The target is a HicB family antitoxin from a bacterial type II toxin-antitoxin system.

Target sequence: MGDQERYDISEVSLKPSLLTVIIFPDSGRYVAKCPELDLATEMDTPHEAVEAIVQMLKEYAEDYHSREEMFARSPNRAHHKPYIDVLLECKTDWDIQELLEIKYGHLHLQPVSTGVA

Starting nanobody, numbered sequentially along the chain: QVKLEESGGGSVQAGGSLRLSCAASGHIPNIKSMGWFRQVPGKEREGVARIQRTMSFTWYADSVRDRFTISQDNAKNTVYLQMNSLKLEDTAIYYCTLLLGPPEYSGRMIRVWGQGTQVTVSS

Structure prediction before any mutation:
């Protein structure tokens, strides 16, 4: 008999694509990189770097759209179009942030054992 | 089955504070983020605050920045919204939301909503 659970749950298919933002430290600053679109920026804090790359994504998608014929003919940029289409559907920065998988990209520089020579 | 349990809403005078809580339970195998939206009747829902699970990266709507603080207790799958210096325009239904990600959902992200809790700010 139908004890359907409906009061605390809704399920919604969201965006099918996920963009990656890799954050790593570099000389006292933080780089945020989106490898799928070959975008990168650098700021003083991780939060600033993420906010900056969100703005770059927005600006790149708008530029791509306005000059789509040029980008679509570029061998290095044509494959960006599926991501651009998803970004253009976003209405707010919140929508863009939800597309992001944010990861730390640490390089573990293993120190050579200092040896007790 | 996913269950979101919200608490902490209510009525408060302008300038006052409230703290919302939302605990997630059930089949929640890959939480990406938890957060809060709000809705004034006749308007679209708007994002209020979000916290990403893995880095605790936070985002706030401009209208609540510096007054609201989101935090999480990952051992309890719980998110909190501390709302200080409340204004009349903060009156809304506040919805807890949960974003679940792959791999379980076939490469898609799934959003789950709470039932909402009323916050009313009076002068």
């Amino acid at each position: 008999m139908g004890d359907q659970e409906r009061y605390d749950i809704s399920e919604v298919s969201l965006k099918p694509s996920l963009l990656t933002v890799i954050i790593f430290p570099d000389s006292g600053r933080y780089v945020a990189k989106c490898p799928e679109l070959d975008l990168a920026t650098e700021m003083d804090t991780p939060h600033e770097a993420v906010e900056a790359i969100v703005q770059m994504l927005k600006e790149y998608a708008e530029d791509y759209h306005s000059r789509e014929e040029m980008f679509a003919r570029s061998p290095n940029r044509a494959h960006h179009k599926p991501y651009i289409d998803v970004l253009l559907e976003c209405k707010t920065d919140w929508d863009i942030q939800e597309l992001l998988e944010i990861k730390y990209g640490h390089l573990h520089l293993q120190p050579v054992s200092t040896g007790v020579a | 089955q996913v269950k979101l349990e919200e608490s902490g809403g209510g009525s408060v005078q302008a300038g006052g504070s409230l703290r919302l809580s939302c605990a997630a339970s059930g089949h929640i195998p890959n939480i990406k983020s938890m957060g809060w939206f709000r809705q004034v009747p006749g308007k679209e829902r708007e994002g209020v605050a979000r916290i990403q699970r893995t880095m605790s990266f936070t985002w706030y709507a401009d209208s609540v920045r510096d007054r609201f603080t989101i935090s999480q207790d990952n051992a309890k799958n719980t998110v909190y919204l501390q709302m200080n210096s409340l204004k009349l325009e903060d009156t809304a239904i506040y919805y807890c939301t949960l974003l679940l990600g792959p791999p379980e959902y076939s490469g898609r992200m799934i959003r789950v909503w709470g039932q909402g809790t009323q916050v009313t700010v009076s002068s």

The structures and outcomes that follow are a model's predictions, and none has been checked by experiment.

Q: The starting design is the first template. Its CDR2 phenylalanine 57 rests against the target's His47, Val50 and Ile102. What does changing it to serine do?

A: The mutant ranks far lower and is dropped. The model cannot place it reliably, probably because a small polar side chain leaves this largely nonpolar patch uncovered.

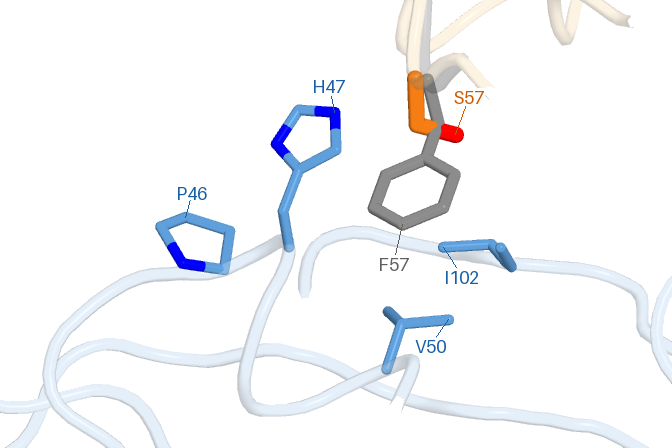
Phenylalanine 57 to serine, overlaid on the template's pose near target His47, Val50 and Ile102, with the old side chain gray, the new orange and target residues blue. Throughout, dashed lines are the polar contacts of just the one model drawn; only those that persist from model to model count as bonds in the text.

Q: The binder's CDR2 also touches target Tyr104 through position 55. How does methionine 55 to threonine fare?

A: Predicted affinity rises sharply, making this the template. Thr55 still meets Tyr104, while binder Lys32 gains a hydrogen bond to the target's Leu100 backbone and binder Gln52 to target Glu101. Shedding the long, flexible methionine may let the loop settle closer.

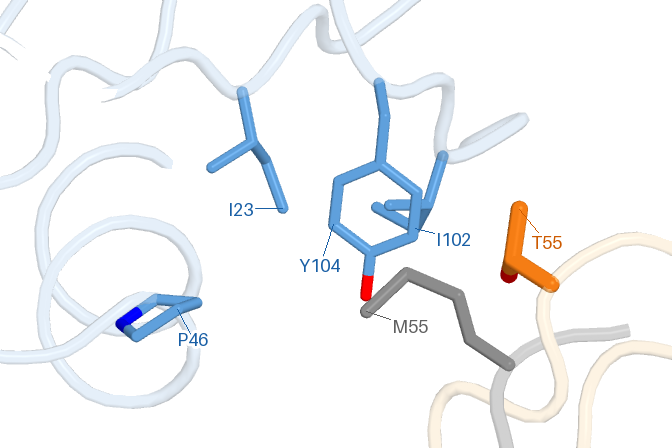
Methionine 55 to threonine, beside target Ile102 and Tyr104.

Q: Binder Gln52 hydrogen bonds to target Glu101 and the Ile102 backbone, while Phe57 covers target Ile23, Pro46, His47, Val50 and Ile102. What follows from glutamine 52 to tryptophan with phenylalanine 57 to isoleucine?

A: The mutant ranks higher, and both replacements carry forward. In a shifted pose, Trp52 lies against target Val50, Gln97 and Ile102, and Ile57 against Pro46 and Val50. Binder Arg50 gains a salt bridge to target Glu98, though Lys32 loses its backbone bond. The pair plausibly shares out the nonpolar surface better, but neither can be credited alone.

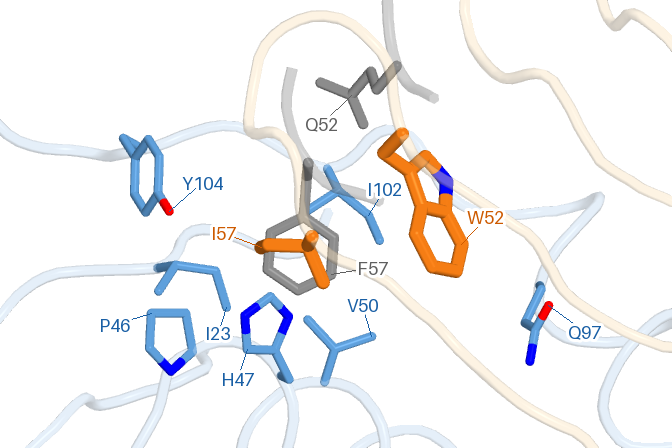
Glutamine 52 to tryptophan and phenylalanine 57 to isoleucine, near target Pro46, Val50, Gln97 and Ile102.

Q: In CDR3, position 110 leans on target Leu14. What about isoleucine 110 to valine?

A: The ranking holds level, and the template stays. Valine only grazes target Glu11 and Val12, so the Leu14 contact appears dispensable.

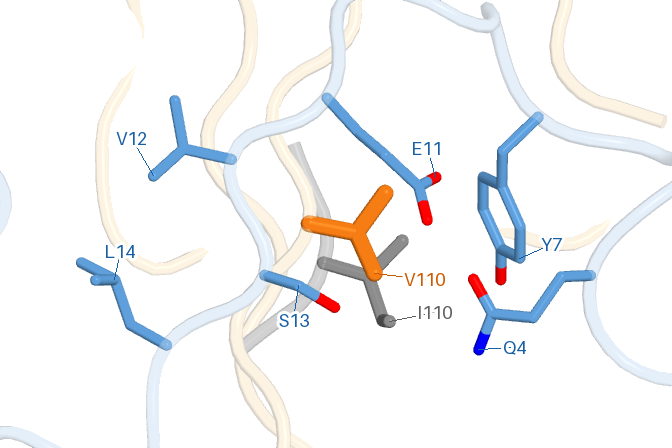
Isoleucine 110 to valine, near target Glu11, Val12 and Leu14.

Q: CDR2's Trp59 spans target Glu51, Asp93, Trp94 and Gln97, and Ile110 touches target Leu14. What happens with tryptophan 59 to proline plus isoleucine 110 to leucine?

A: Predicted affinity falls steeply, and both are discarded. The pose shifts, Pro59 reaches only Glu51, and Leu110 moves to target Val12. Binder Arg50 and Thr97 both lose target Trp94. Removing the broad indole ring is the likelier cause, although it is not tested separately.

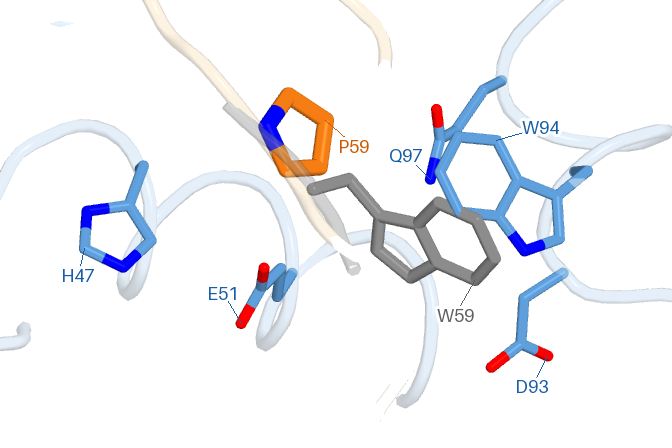
Tryptophan 59 to proline, facing target Glu51, Asp93, Trp94 and Gln97.

Q: CDR1's Gly35 just brushes target Trp94. CDR2's Arg50 lies against that ring, hydrogen bonds to target Gln97 and pairs with Glu98. How do glycine 35 to leucine and arginine 50 to tryptophan fare together?

A: They rank far lower, with no dependable pose, and the template stands. Added bulk may crowd Trp94, and tryptophan cannot supply arginine's charge. Either could be responsible.

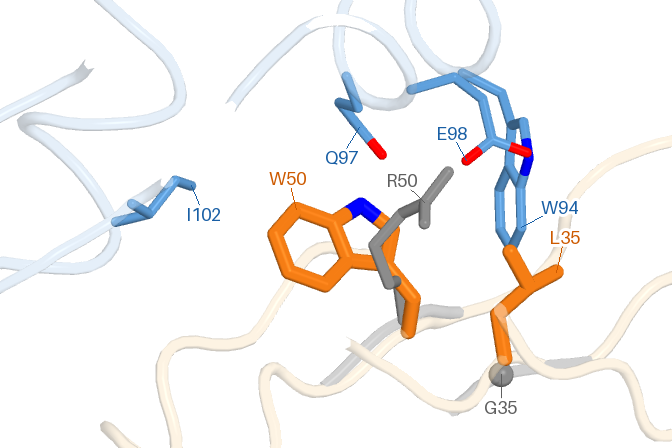
Glycine 35 to leucine and arginine 50 to tryptophan, overlaid on the template's pose near target Trp94, Gln97 and Glu98.

Q: Binder Trp52 contacts target Val50, Gln97 and Ile102, and Ile110 contacts target Leu14. What comes of tryptophan 52 to phenylalanine with isoleucine 110 to glutamine?

A: Predicted affinity falls, so neither is kept. The pose shifts, Phe52 loses Val50, and Gln110 finds no lasting partner. The smaller ring may fill the site less well, though the glutamine could contribute too.

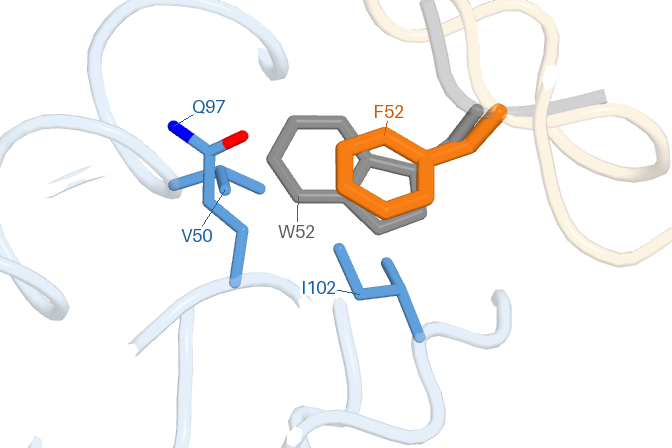
Tryptophan 52 to phenylalanine, among target Val50, Gln97 and Ile102.

Q: In CDR3, Leu99 skims target Glu98, and Tyr105 touches and hydrogen bonds to target Tyr7. What is the effect of leucine 99 to tyrosine plus tyrosine 105 to tryptophan?

A: This mutant ranks far lower and is set aside. Tyr99 hydrogen bonds to Glu98, but the pose shifts, binder Arg50 loses its salt bridge to that glutamate, and Trp105 has no stable contact. The new bond may come at the cost of better interactions.

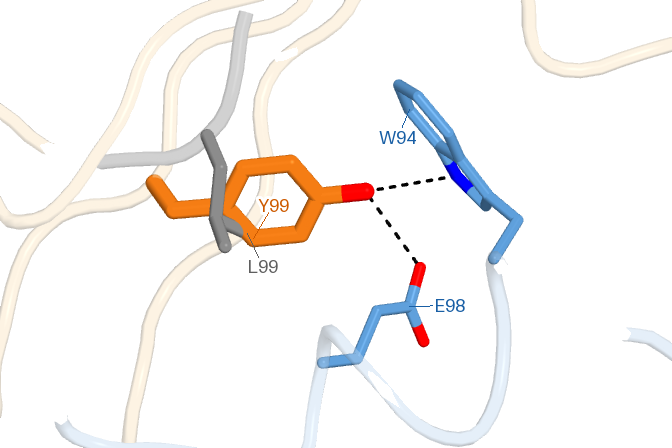
Leucine 99 to tyrosine, beside target Trp94 and Glu98.

Q: Does the hydroxyl matter where binder Tyr105 meets target Tyr7? The replacement is tyrosine 105 to phenylalanine.

A: Predicted affinity is essentially unchanged, and tyrosine stays. Phe105 makes no steady contact, suggesting that the link to Tyr7 adds little.

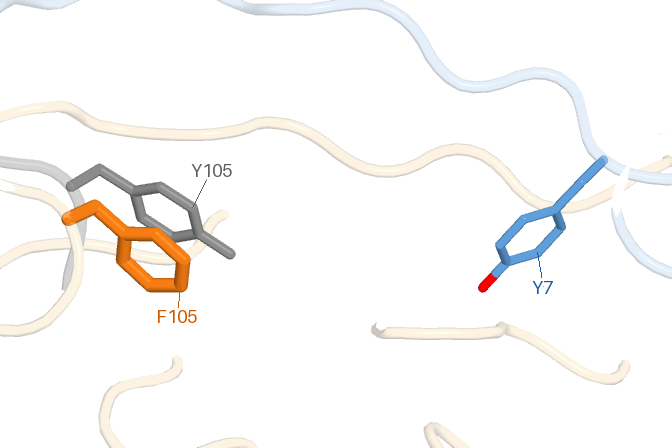
Tyrosine 105 to phenylalanine, near target Tyr7.

Q: Neither Pro29 in CDR1 nor Arg53 in CDR2 consistently touches the target. What do proline 29 to arginine and arginine 53 to valine do?

A: The mutant ranks about level, leaving the template as it is. Neither new residue engages the target, which probably explains the tolerance.

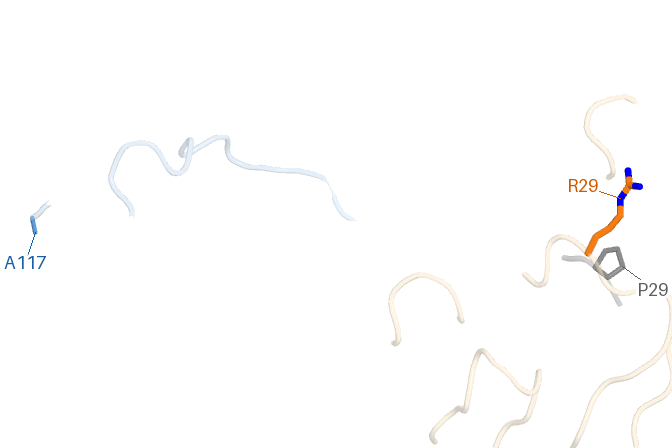
Proline 29 to arginine, with target Ala117.

Q: Binder Arg50 contacts target Trp94, Gln97 and Glu98. How does arginine 50 to glutamate fare?

A: Predicted affinity falls heavily, and arginine is retained. The binder docks differently, with Glu50 forming a salt bridge to target Lys33. A negative charge is presumably repelled by Glu98 at the original site.

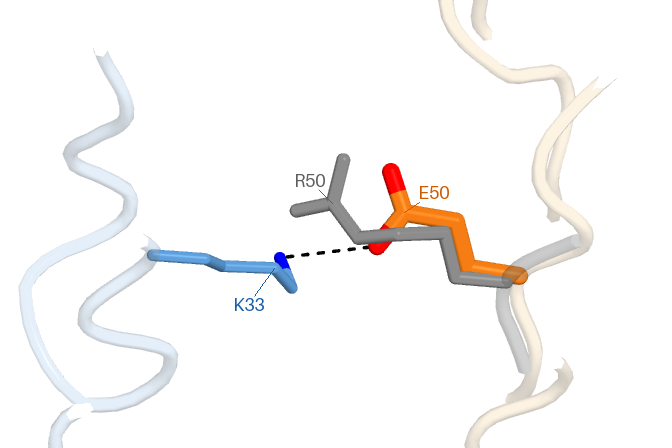
Arginine 50 to glutamate, with the template overlaid on the new pose near target Lys33.

Q: Binder Tyr105 still meets target Tyr7. What does tyrosine 105 to tryptophan do by itself?

A: It ranks about the same and is not adopted. Trp105 lies against target Ser17 and Glu101 instead. This tolerance points to Tyr99 as the likely problem in the earlier pair.

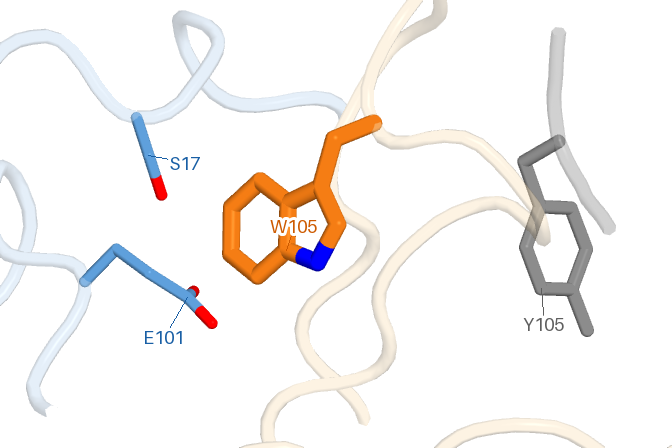
Tyrosine 105 to tryptophan, with the template overlaid on the new pose near target Ser17 and Glu101.

Q: CDR2's Thr58 touches target His47 and hydrogen bonds to it, including through its backbone. CDR3's Arg111 has a backbone bond to target Val12, touches Ser13 and pairs with Glu98. What results from threonine 58 to histidine with arginine 111 to threonine?

A: Predicted affinity rises, and this becomes the template. His58 keeps the packing and backbone bond with His47, while Thr111 only brushes the target. Binder Arg50, Ile57 and Leu99 gain packing against target Gln97, His47 and Glu98, respectively. A snugger fit may outweigh the lost bonds, but the replacements cannot be separated.

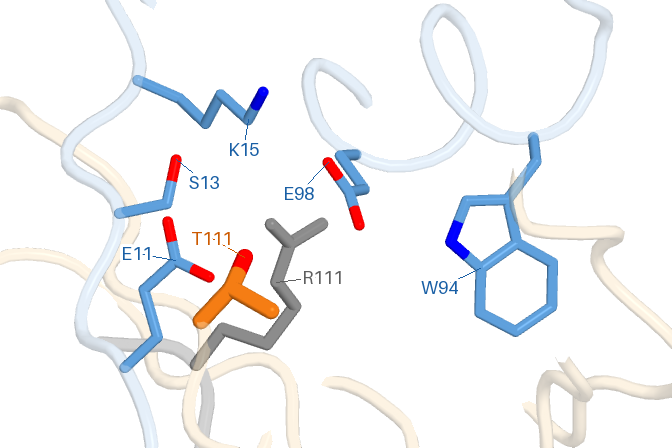
Arginine 111 to threonine, near target Glu11, Ser13 and Glu98.

Q: The binder's CDR3 Leu100 has no regular contact with the target. What about leucine 100 to aspartate?

A: The mutant ranks far lower and is rejected. It takes a different pose, with Asp100 also making no steady contact. Contacts do not explain this; leucine may support the loop's shape, or the acidic target may disfavor added negative charge.

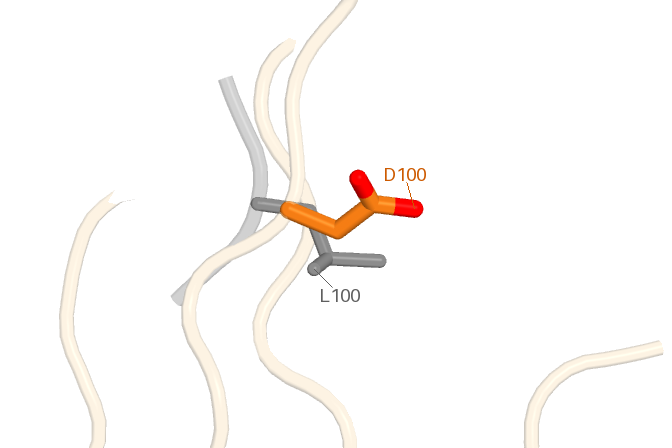
Leucine 100 to aspartate, with the template overlaid on the new pose and no target residue close enough to draw.

Q: Binder Thr55 now lies along target Ile102, Lys103 and Tyr104. How does threonine 55 to phenylalanine compare?

A: Predicted affinity holds steady, and threonine remains. Phe55 touches target Pro46 and Tyr104, and binder Thr54 takes over Ile102 and Lys103, while Ile57 loses target His47 and Tyr104. Gains and losses seem to cancel.

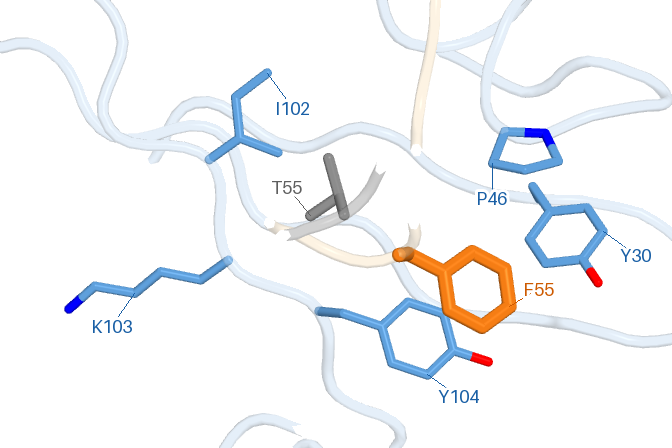
Threonine 55 to phenylalanine, near target Pro46, Ile102, Lys103 and Tyr104.

Q: With Thr55 on that same target strand and CDR3's Arg108 grazing target Leu14 and Lys15, what do threonine 55 to isoleucine and arginine 108 to lysine do?

A: The ranking is about even, so the template is unchanged. Ile55 brings the same exchange of contacts as phenylalanine, and Lys108 rests on target Lys15 and Pro16. Since larger residues fit at 55, methionine's drawback may have been flexibility rather than size.

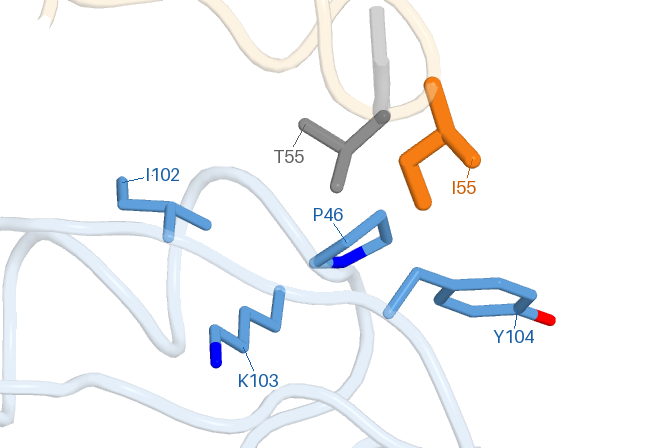
Threonine 55 to isoleucine, near target Pro46, Ile102, Lys103 and Tyr104.

Q: CDR1's Ile28 and CDR3's Leu100 both lack steady target contacts. What happens with isoleucine 28 to threonine and leucine 100 to glutamine?

A: Predicted affinity falls sharply, no convincing pose emerges, and neither is kept. Both polar residues tried at 100 accompany large losses, hinting at a structural role for leucine, though Thr28 may share the blame here.

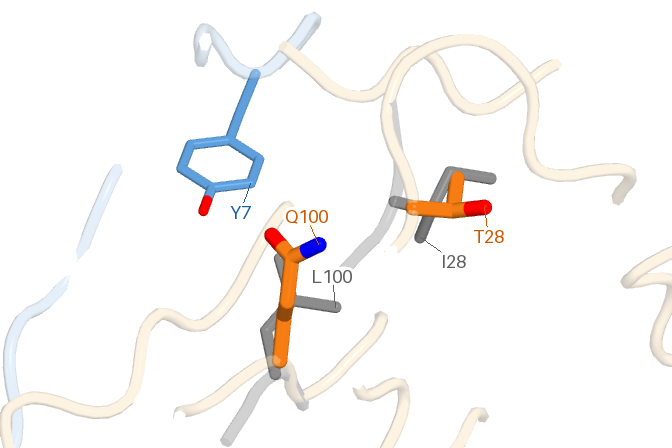
Isoleucine 28 to threonine and leucine 100 to glutamine, overlaid on the template's pose with target Tyr7.

Q: Binder Arg50 lies against target Trp94 and hydrogen bonds to Gln97, while His58 holds target His47. What is the outcome of arginine 50 to asparagine with histidine 58 to valine?

A: The mutant ranks far lower, cannot be placed with confidence, and is dropped. Asparagine probably lacks arginine's reach and charge, although valine's part is unresolved.

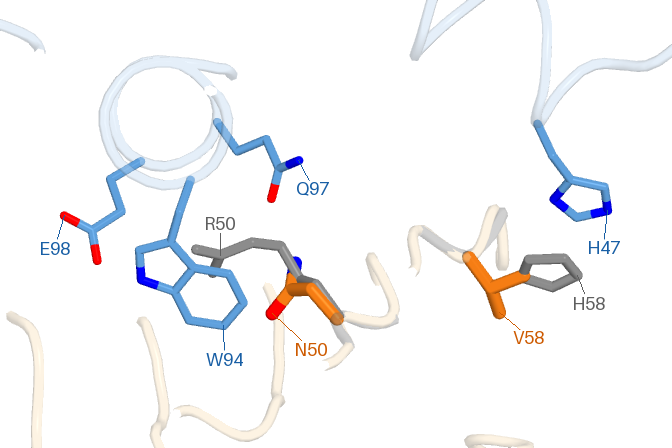
Arginine 50 to asparagine and histidine 58 to valine, overlaid on the template's pose near target His47, Trp94 and Gln97.

The best design overall carries Trp52, Thr55, Ile57, His58 and Thr111. It ranks far higher than the start, and its predicted interface is confident.

Final sequence: QVKLEESGGGSVQAGGSLRLSCAASGHIPNIKSMGWFRQVPGKEREGVARIWRTTSIHWYADSVRDRFTISQDNAKNTVYLQMNSLKLEDTAIYYCTLLLGPPEYSGRMITVWGQGTQVTVSS

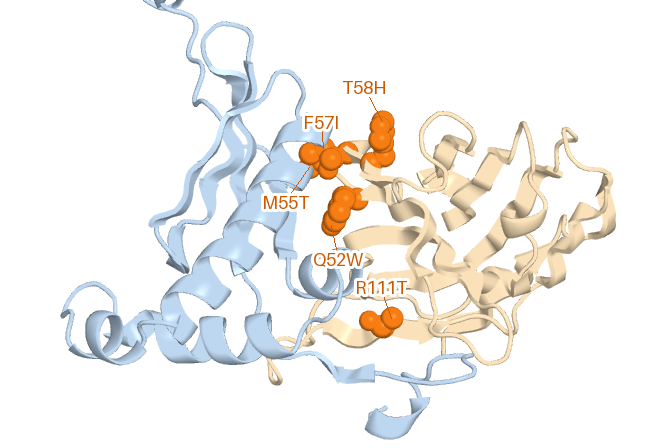
The whole final complex, with the target pale blue, the binder pale orange and the changed side chains as orange spheres.

The predictions favor a binder anchored by CDR2. They favor a long, positive arginine at 50 beside target Trp94, Gln97 and Glu98, and a broad tryptophan at 59 across Glu51, Trp94 and Gln97. The target's Pro46, Val50 and Ile102 patch suits tryptophan at binder position 52 with a nonpolar residue such as isoleucine at 57. At 55, threonine is preferred to methionine against target Tyr104, with phenylalanine and isoleucine comparable. His58, facing target His47, is favored in combination with Thr111.

Binder positions 29, 53, 105 and 108 appear tolerant, and 110 accepts valine. The predictions argue against replacing Arg50, putting serine at 57 or making 100 polar, and, less directly, against proline at 59 or added bulk at 35 and 99.